User: The target is the zinc uptake regulation protein from Mycobacteriaceae.

Target sequence: MPAPAVGQRRRSTVRRQAVLDALRTSDNFRSARQLYVEMCQQQDAIRVALTTIYRILHALADERIAEAQRAEDGEILYRLRVGTEHQHYLLCRRCGRAVAFTPTELEERTSELTARYHYADVAHHIDIYGTCPRCLSD

Starting minibinder: SPEFKKKEEETDDAEDDNEFLEKMREIIENGELTPEEKQGIIEMLERLIKFGNFDEEMEQGLKELIKQLQ

Modelled complex:
């Protein structure tokens, strides 16, 4: 087979699918606990333990099906990945709305420093937090 | 490792926190974990303790798993 069998890579449980369905309800970044609460509030909700939701989200992020972003308090927030590009976010600390951006001037300055001082394998991480206009106005 | 990934996927079926603890204990006791796999599991368990709002008994179970990994 020139490509891996799809069935071997798409093993899914009822609980994994429930987490995927929950992620589809919003593009906001949400914690496992927020997802747990929302899933428990649905009629005919399948029973999923919080521990299991953490495990499933960790796996979805490893598989690049979900995106993960660090909140200010160190919790990991998740949403379904859109596209394949590396992105940085201005994240609302209240609701998890995010605005994607490319920090062009910082990346250009970093490239100049890297070239000047001959550093290899350079990486950067940018976390920016604020309160979005909707959360400010209620 | 492929064997670890298959066993880790089986925890997706756990219905409650105690079943999760049992499945995780089995992975730790019976699996041959790379240092990277151990560290990833430890970090996930630490987030569960910090952010999960579990009672003392469940937190102790999670801490015992971390000890087994260290």
């Amino acid at each position: 087979m020139p490509a891996p069998a799809v069935g071997q890579r798409r093993r899914s449980t009822v609980r994994r699918q429930a987490v995927l369905d929950a992620l589809r309800t919003s593009d906001n970044f949400r914690s496992a606990r927020q997802l747990y609460v929302e899933m428990c509030q649905q009629q005919d909700a399948i029973r999923v333990a919080l521990t299991t939701i953490y495990r499933i989200l960790h796996a979805l992020a490893d598989e690049r099906i979900a995106e993960a972003q660090r909140a200010e308090d160190g919790e990991i927030l998740y949403r379904l990945r859109v596209g394949t590009e590396h992105q940085h976010y201005l994240l609302c600390r209240r609701c998890g709305r995010a605005v994607a951006f490319t920090p062009t001037e910082l990346e250009e300055r970093t490239s100049e420093l890297t070239a000047r001082y001959h550093y290899a394998d350079v990486a950067h991480h940018i976390d920016i937090y604020g309160t979005c206009p909707r959360c400010l106005s209620d | 490792s492929p064997e670890f990934k298959k066993k880790e996927e089986e925890t997706d079926d756990a219905e409650d926190d105690n079943e999760f603890l049992e499945k995780m204990r089995e992975i730790i006791e019976n699996g041959e974990l790379t240092p990277e796999e151990k560290q990833g599991i430890i970090e996930m368990l630490e987030r569960l303790i910090k952010f999960g709002n579990f009672d003392e008994e469940m937190e102790q179970g999670l801490k015992e798993l971390i000890k087994q990994l260290q």

Advisor: None of these binders has been made or assayed, so every structure and outcome here is a prediction.

User: What happens with D17K and F51Q together?

Advisor: The variant comes out far behind in the prediction, with no reliable placement on the target. In the starting binder, D17 in helix 2 hydrogen-bonds to target T51, and F51 in helix 3 lies across target D73, G74 and E75. Reversing a charge near an arginine-rich surface could hurt, as could losing the ring, but the effects can't be separated.

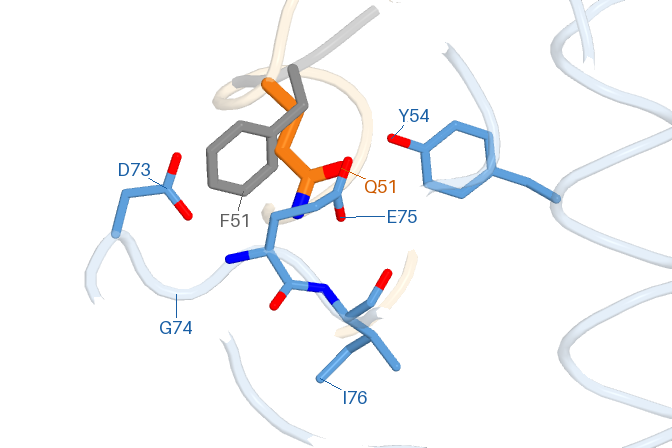
F51Q laid onto the earlier pose near target D73, G74 and E75, with the old side chain gray, the new one orange and target residues blue. Here and below, any dashes link polar atoms that lie close in one sampled model; only those that persist from model to model count as bonds in the text.

User: What about T11N?

Advisor: It comes out level, so the starting sequence remains the working design. In the loop after the binder's first helix, T11 hydrogen-bonds to target R55, whereas N11 simply rests against it. Either small polar residue seems acceptable.

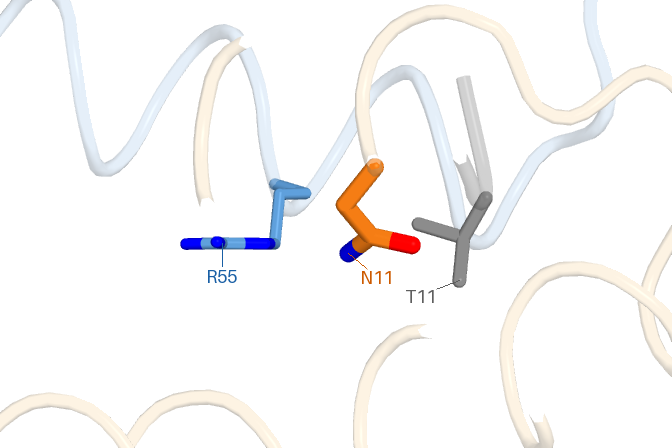
T11N beside target R55.

User: And E15I with F20L?

Advisor: This pair falls far behind, and the prediction finds no convincing pose. Binder E15, in the same loop, forms a salt bridge with target R15, which isoleucine cannot do. Binder F20 in helix 2 presses against target T51 and R55, where leucine would offer less surface. Either loss could be responsible.

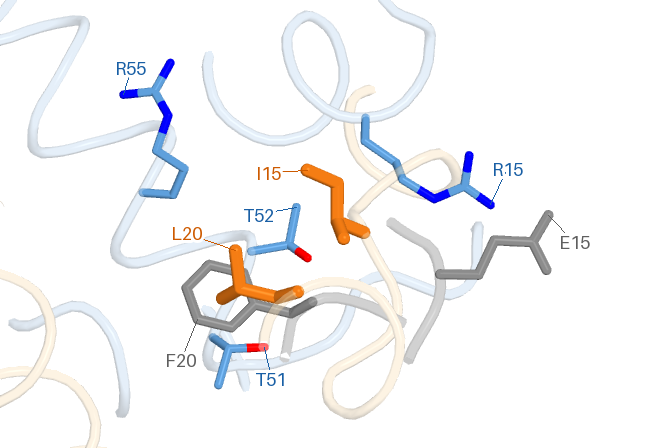
E15I and F20L laid onto the earlier pose, with target R15, T51, T52 and R55.

User: How does G40S do?

Advisor: The prediction puts it about even with the working design, and it is not kept. G40 in binder helix 3 has no consistent partner, while serine reaches target H58 with a hydrogen bond. An exposed bond like this may gain little over bonding to water.

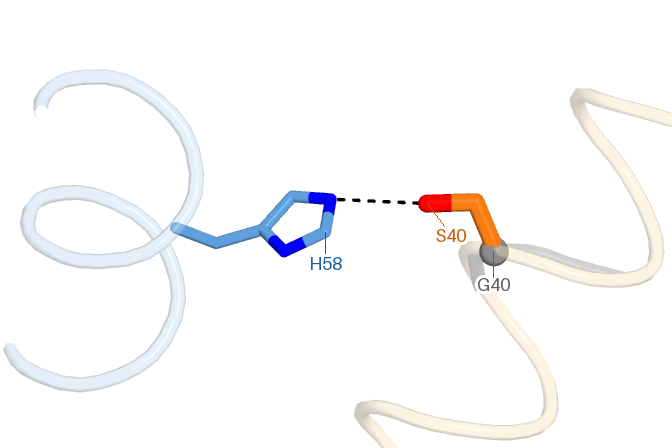
G40S next to target H58.

User: What do D16F and F51L do together?

Advisor: They come out well behind, without a trustworthy pose. Binder loop residue D16 only grazes target R47, A49 and T51, and phenylalanine replaces its charge with hydrophobic bulk. F51L meanwhile removes the flat ring from the target's D73 to E75 stretch. The variant doesn't show which matters more.

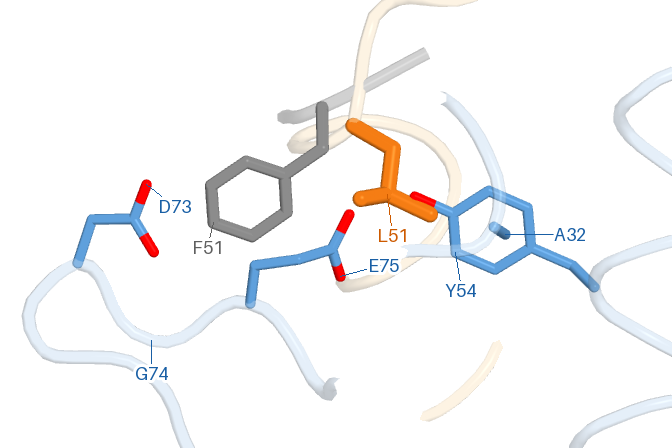
F51L laid onto the earlier pose, with target Y54, D73, G74 and E75.

User: How about K7L?

Advisor: It comes out behind in the prediction. Neither lysine nor leucine at this position in binder helix 1 holds a contact with the target, so the effect looks indirect. Binder E8 loses its salt bridge to target R55, and binder D12 leaves target I56, while D12 and D13 pick up bonds to target R15.

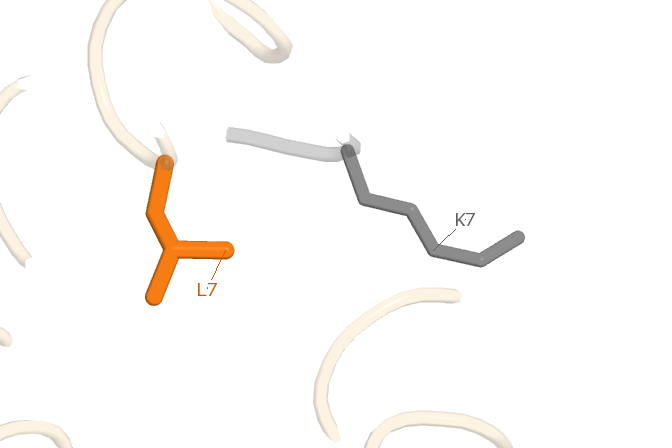
K7L with the old binder laid onto the new pose and no target residue near enough to draw.

User: And K7L combined with R47N?

Advisor: This variant comes out ahead, and both mutations enter the working design. Binder L7 still makes no lasting contact. In helix 3, the binder's R47 leans on target I76; N47 keeps that contact and also meets target Y54, with a hydrogen bond. A short, neutral amide plausibly suits this spot better than a long cation. Since K7L alone falls behind, the comparison points to R47N, at least alongside L7.

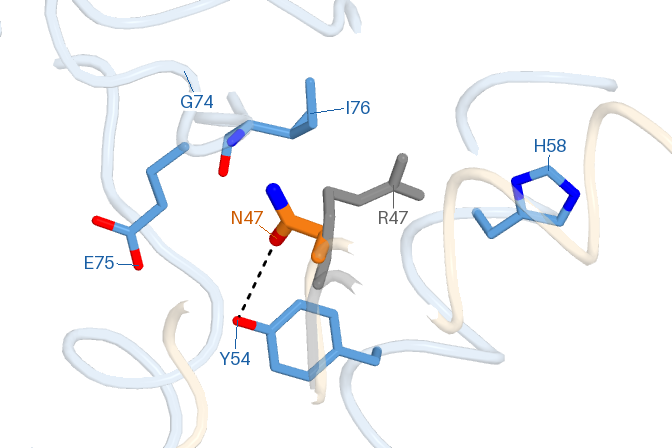
R47N among target Y54, G74, E75 and I76.

User: What does N53P do?

Advisor: It ends up behind the new working design. N53, in the loop after binder helix 3, only brushes target R33. With proline, the backbone hydrogen-bonds to R33 and the ring meets target L50 and Y54, but the whole pose moves, taking binder T11 off target R55 and D12 off I56. Proline's rigid backbone may buy local contacts at the expense of the overall fit.

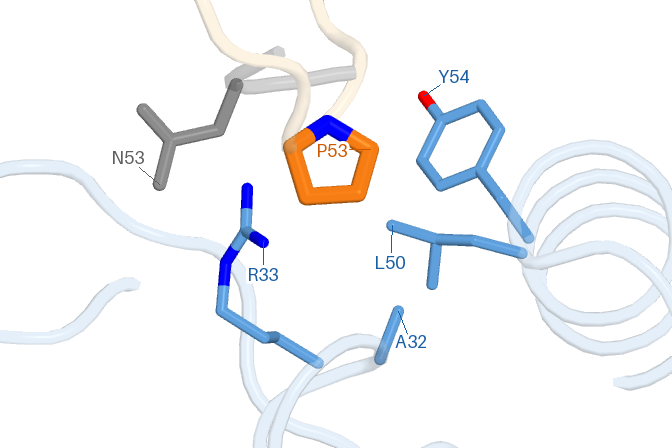
N53P near target R33, L50 and Y54, with the old binder laid onto the new pose.

User: What about D12E with E15Y?

Advisor: The two come out level and are not carried forward. Binder E12 stays against target I56, as D12 does, and adds a salt bridge to target R16, though it also nears the like charge of target E63. Binder Y15 gives up the salt bridges that E15 makes with target R11, R15 and R47. Gains and losses may cancel, but those bridges do not appear essential here.

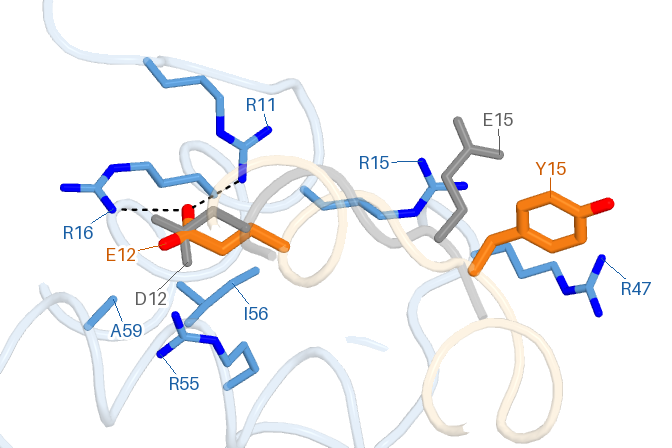
D12E and E15Y with target R11, R15, R16, R47 and I56.

User: And E9A with T11N?

Advisor: The prediction places this pair ahead, so both join the working design. Position 9 in binder helix 1 only skims target S12 as either glutamate or alanine, and position 11 rests against target R55 before and after. Binder D12 even loses its contact with target I56, so the contacts don't explain the gain. Alanine may steady the helix, but E9A is not isolated, and T11N's level result comes from an earlier design.

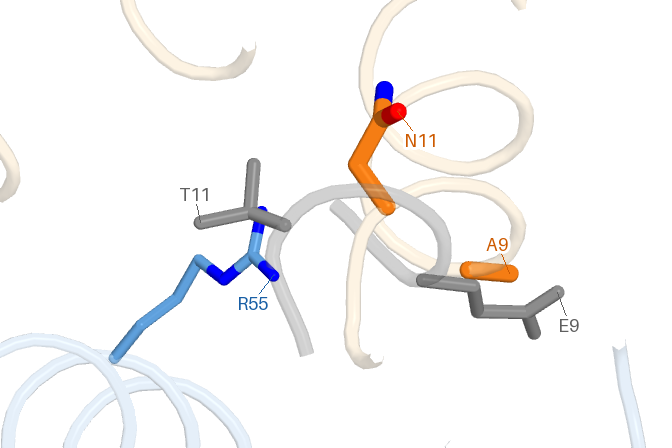
E9A and T11N, with target R55.

User: How do D12N and E43D fare?

Advisor: They land far behind. Binder D12 now touches target S12 and forms a salt bridge with R55, whereas neutral N12 is left with only glancing contacts. In binder helix 3, the shorter D43 keeps E43's salt bridge to target R70. The lost charge is the more visible change, though shortening residue 43 could also strain the fit.

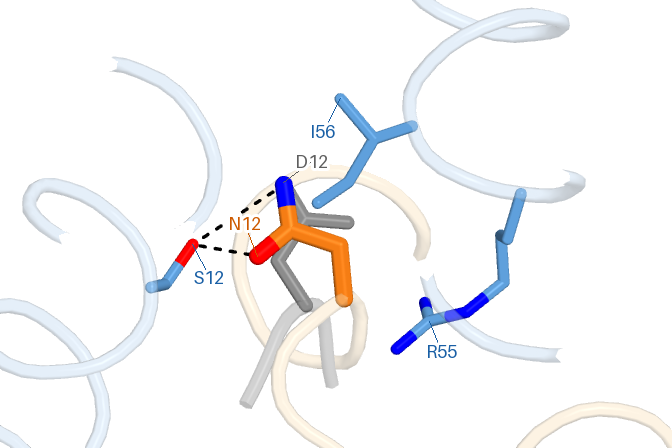
D12N near target S12, R55 and I56.

User: What happens with F20V?

Advisor: It comes out far behind in the prediction. Binder F20 spans target T51 and R55, while valine reaches only T51, and a new contact between binder D17 and that threonine doesn't compensate. The site seems to need the ring's reach, and valine is also a poor helix former.

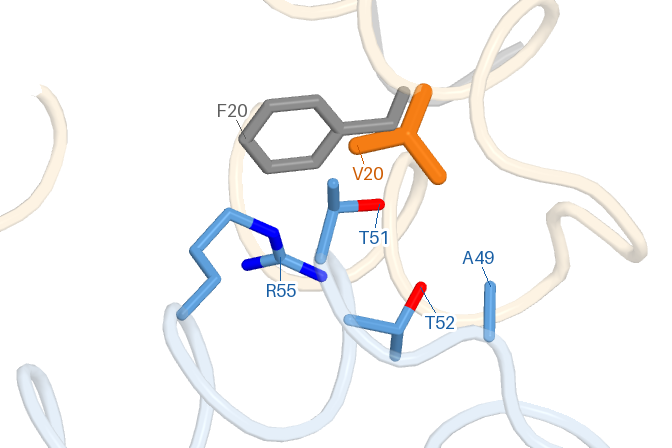
F20V beside target T51 and R55.

User: What about D16L and F54Y?

Advisor: This variant trails by a wide margin, and no dependable pose emerges. Binder D16 makes only fleeting contact with target A49 and T51, while F54, in the loop after helix 3, nestles against target L50 and T51. Tyrosine's hydroxyl might be hard to bury there, or the binder's acidic loop might not tolerate leucine; the pair leaves this open.

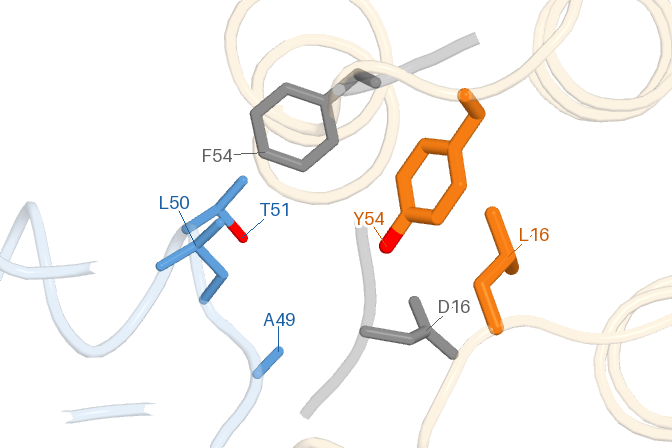
F54Y and D16L, with target A49, L50 and T51.

User: And L48F with F51N?

Advisor: The prediction leaves them far behind, unable to settle on a binding position. Binder L48 in helix 3 sits against target T51 and Y54, where a rigid ring could be too bulky. F51N also strips the aromatic cover from target D73, G74 and E75. Neither mutation can be blamed alone.

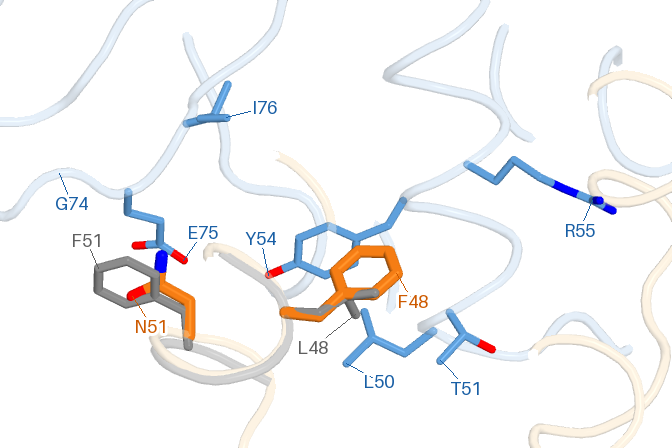
F51N and L48F laid onto the earlier pose, with target T51, Y54, G74 and E75.

User: What does D12N do by itself?

Advisor: It comes out behind. Binder N12 settles against target I56, losing the aspartate's contact with S12 and salt bridge to R55. The two side chains are similar in size, so charge is the likely reason. The setback is smaller than with E43D included, suggesting that the shorter acid at binder position 43 has its own cost.

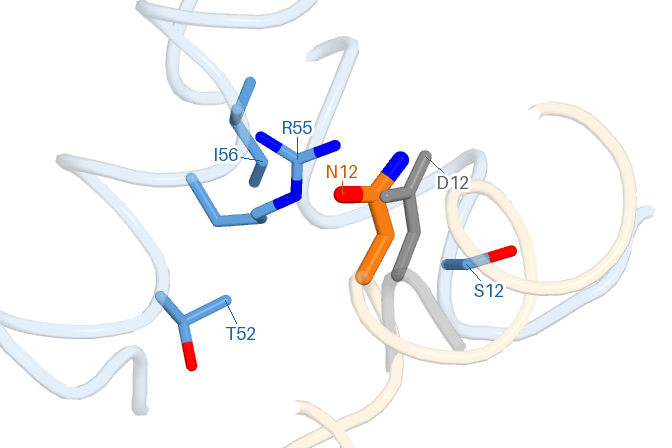
D12N with target S12, R55 and I56.

User: And F51L by itself?

Advisor: The variant is far behind in the prediction. Binder L51 touches target Y54 and E75, and its backbone bonds to R33, but it no longer covers D73 and G74. Binder E43 also loses its salt bridge to target R70, and N47 its hold on G74 and E75. A flat ring over the exposed backbone at G74 seems to keep this side of helix 3 in place, which fits the poor showing of each variant that replaces it.

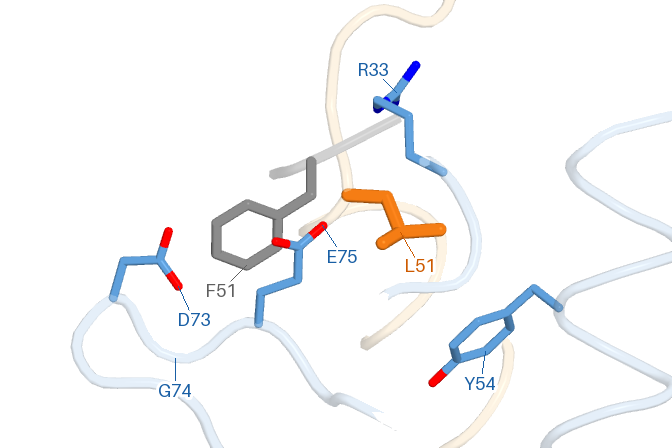
F51L near target R33, Y54, D73, G74 and E75.

User: How does L48M do?

Advisor: It comes out far ahead and becomes part of the working design. Binder M48 meets the same target residues as leucine, T51 and Y54, and binder F54 now also reaches target Y54. That small change in contacts only partly explains so large a gain. Methionine, unbranched and flexible, probably lets the hydrophobic cluster fit together more closely.

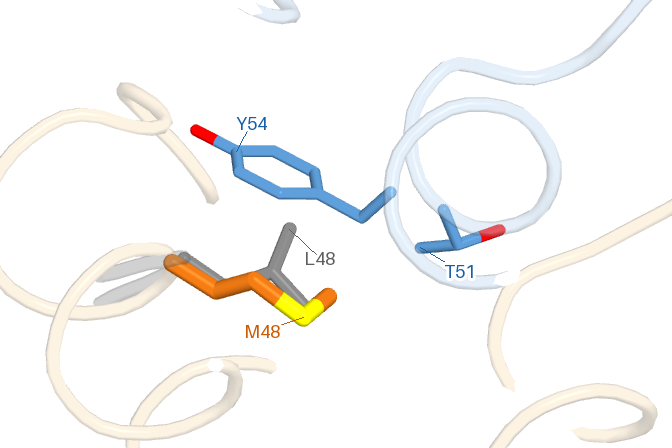
L48M against target T51 and Y54.

User: What about M24Y with M44W?

Advisor: Together they come out behind. Position 24 in binder helix 2 stays at the fringe of the interface, near target R55. In helix 3, W44 keeps M44's contacts with target Y54 and H58 and adds R55, but binder K50 loses its hydrogen bond to the backbone of target D73. The extra bulk of either ring may nudge the helix out of place.

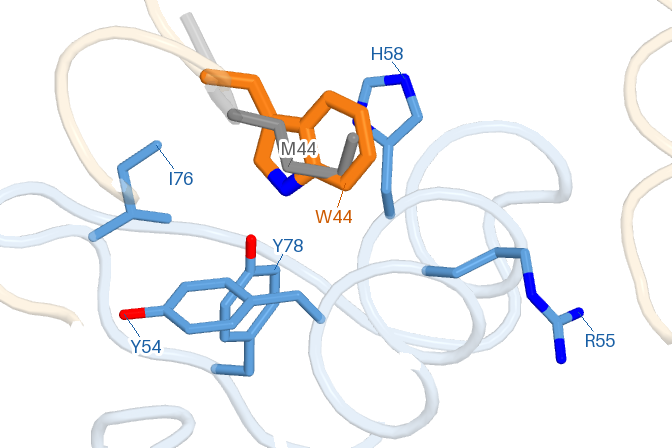
M44W among target Y54, R55 and H58.

User: And G52M?

Advisor: The prediction puts it far behind. Binder position 52, just past helix 3, keeps its backbone hydrogen bond to target R33, and methionine adds contacts with target A32, L50 and Y54. Yet binder E43 parts from target R70, and N47 from G74 and E75, much as with F51L. Glycine probably allows a tight turn and a close approach that a long side chain disrupts.

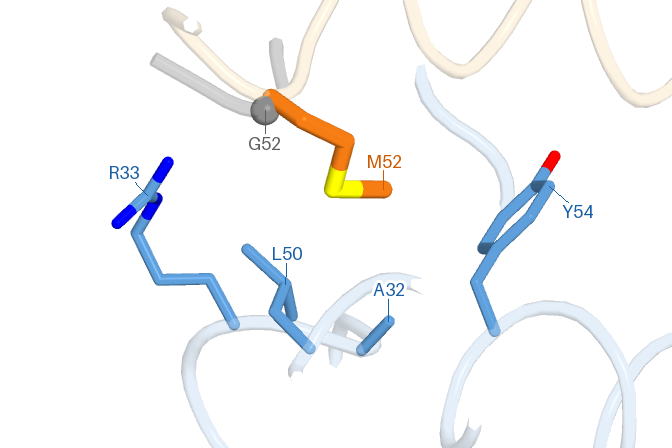
G52M near target A32, R33, L50 and Y54.

User: Which design is best overall, and what does this target want from a binder?

Advisor: The best carries K7L, E9A, T11N, R47N and L48M. It comes out far ahead of the start, with a confidently predicted interface.

Final sequence: SPEFKKLEAENDDAEDDNEFLEKMREIIENGELTPEEKQGIIEMLENMIKFGNFDEEMEQGLKELIKQLQ

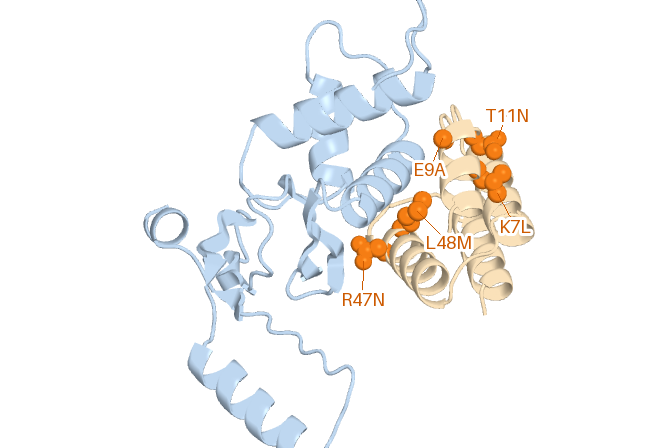
The final complex, with the target pale blue, the binder pale orange and the side chains that differ from the start as orange spheres.

The predictions favor a close-fitting hydrophobic cluster around target L50, T51, Y54 and H58. The binder supplies it with F20, M44, M48 and F54, and the clearest preferences are phenylalanine over valine at 20 and methionine over leucine at 48.

Beside that cluster, they favor a flat aromatic ring at binder position 51, lying over target D73 to E75. Binder N47 supports it with a short amide that, in the final model, hydrogen-bonds to the backbone of target G74 and I76. Binder K50 bonds to the backbone of target D73, and glycine at 52 bonds to target R33 while leaving the turn uncrowded.

The target's arginine-rich surface appears to suit acidic partners. Binder E43 pairs with target R70 and E15 with R15, although E15 can be replaced when D12E comes with it. An acid is preferred to asparagine at binder position 12, even though D12 mainly engages target S12 in the final model.

The predictions disfavor shrinking binder F20 or F51, neutralizing D12, placing proline at 53 or adding bulk at 52. Against this target, new local contacts tend not to pay when they displace those that hold the rest of the binder in position.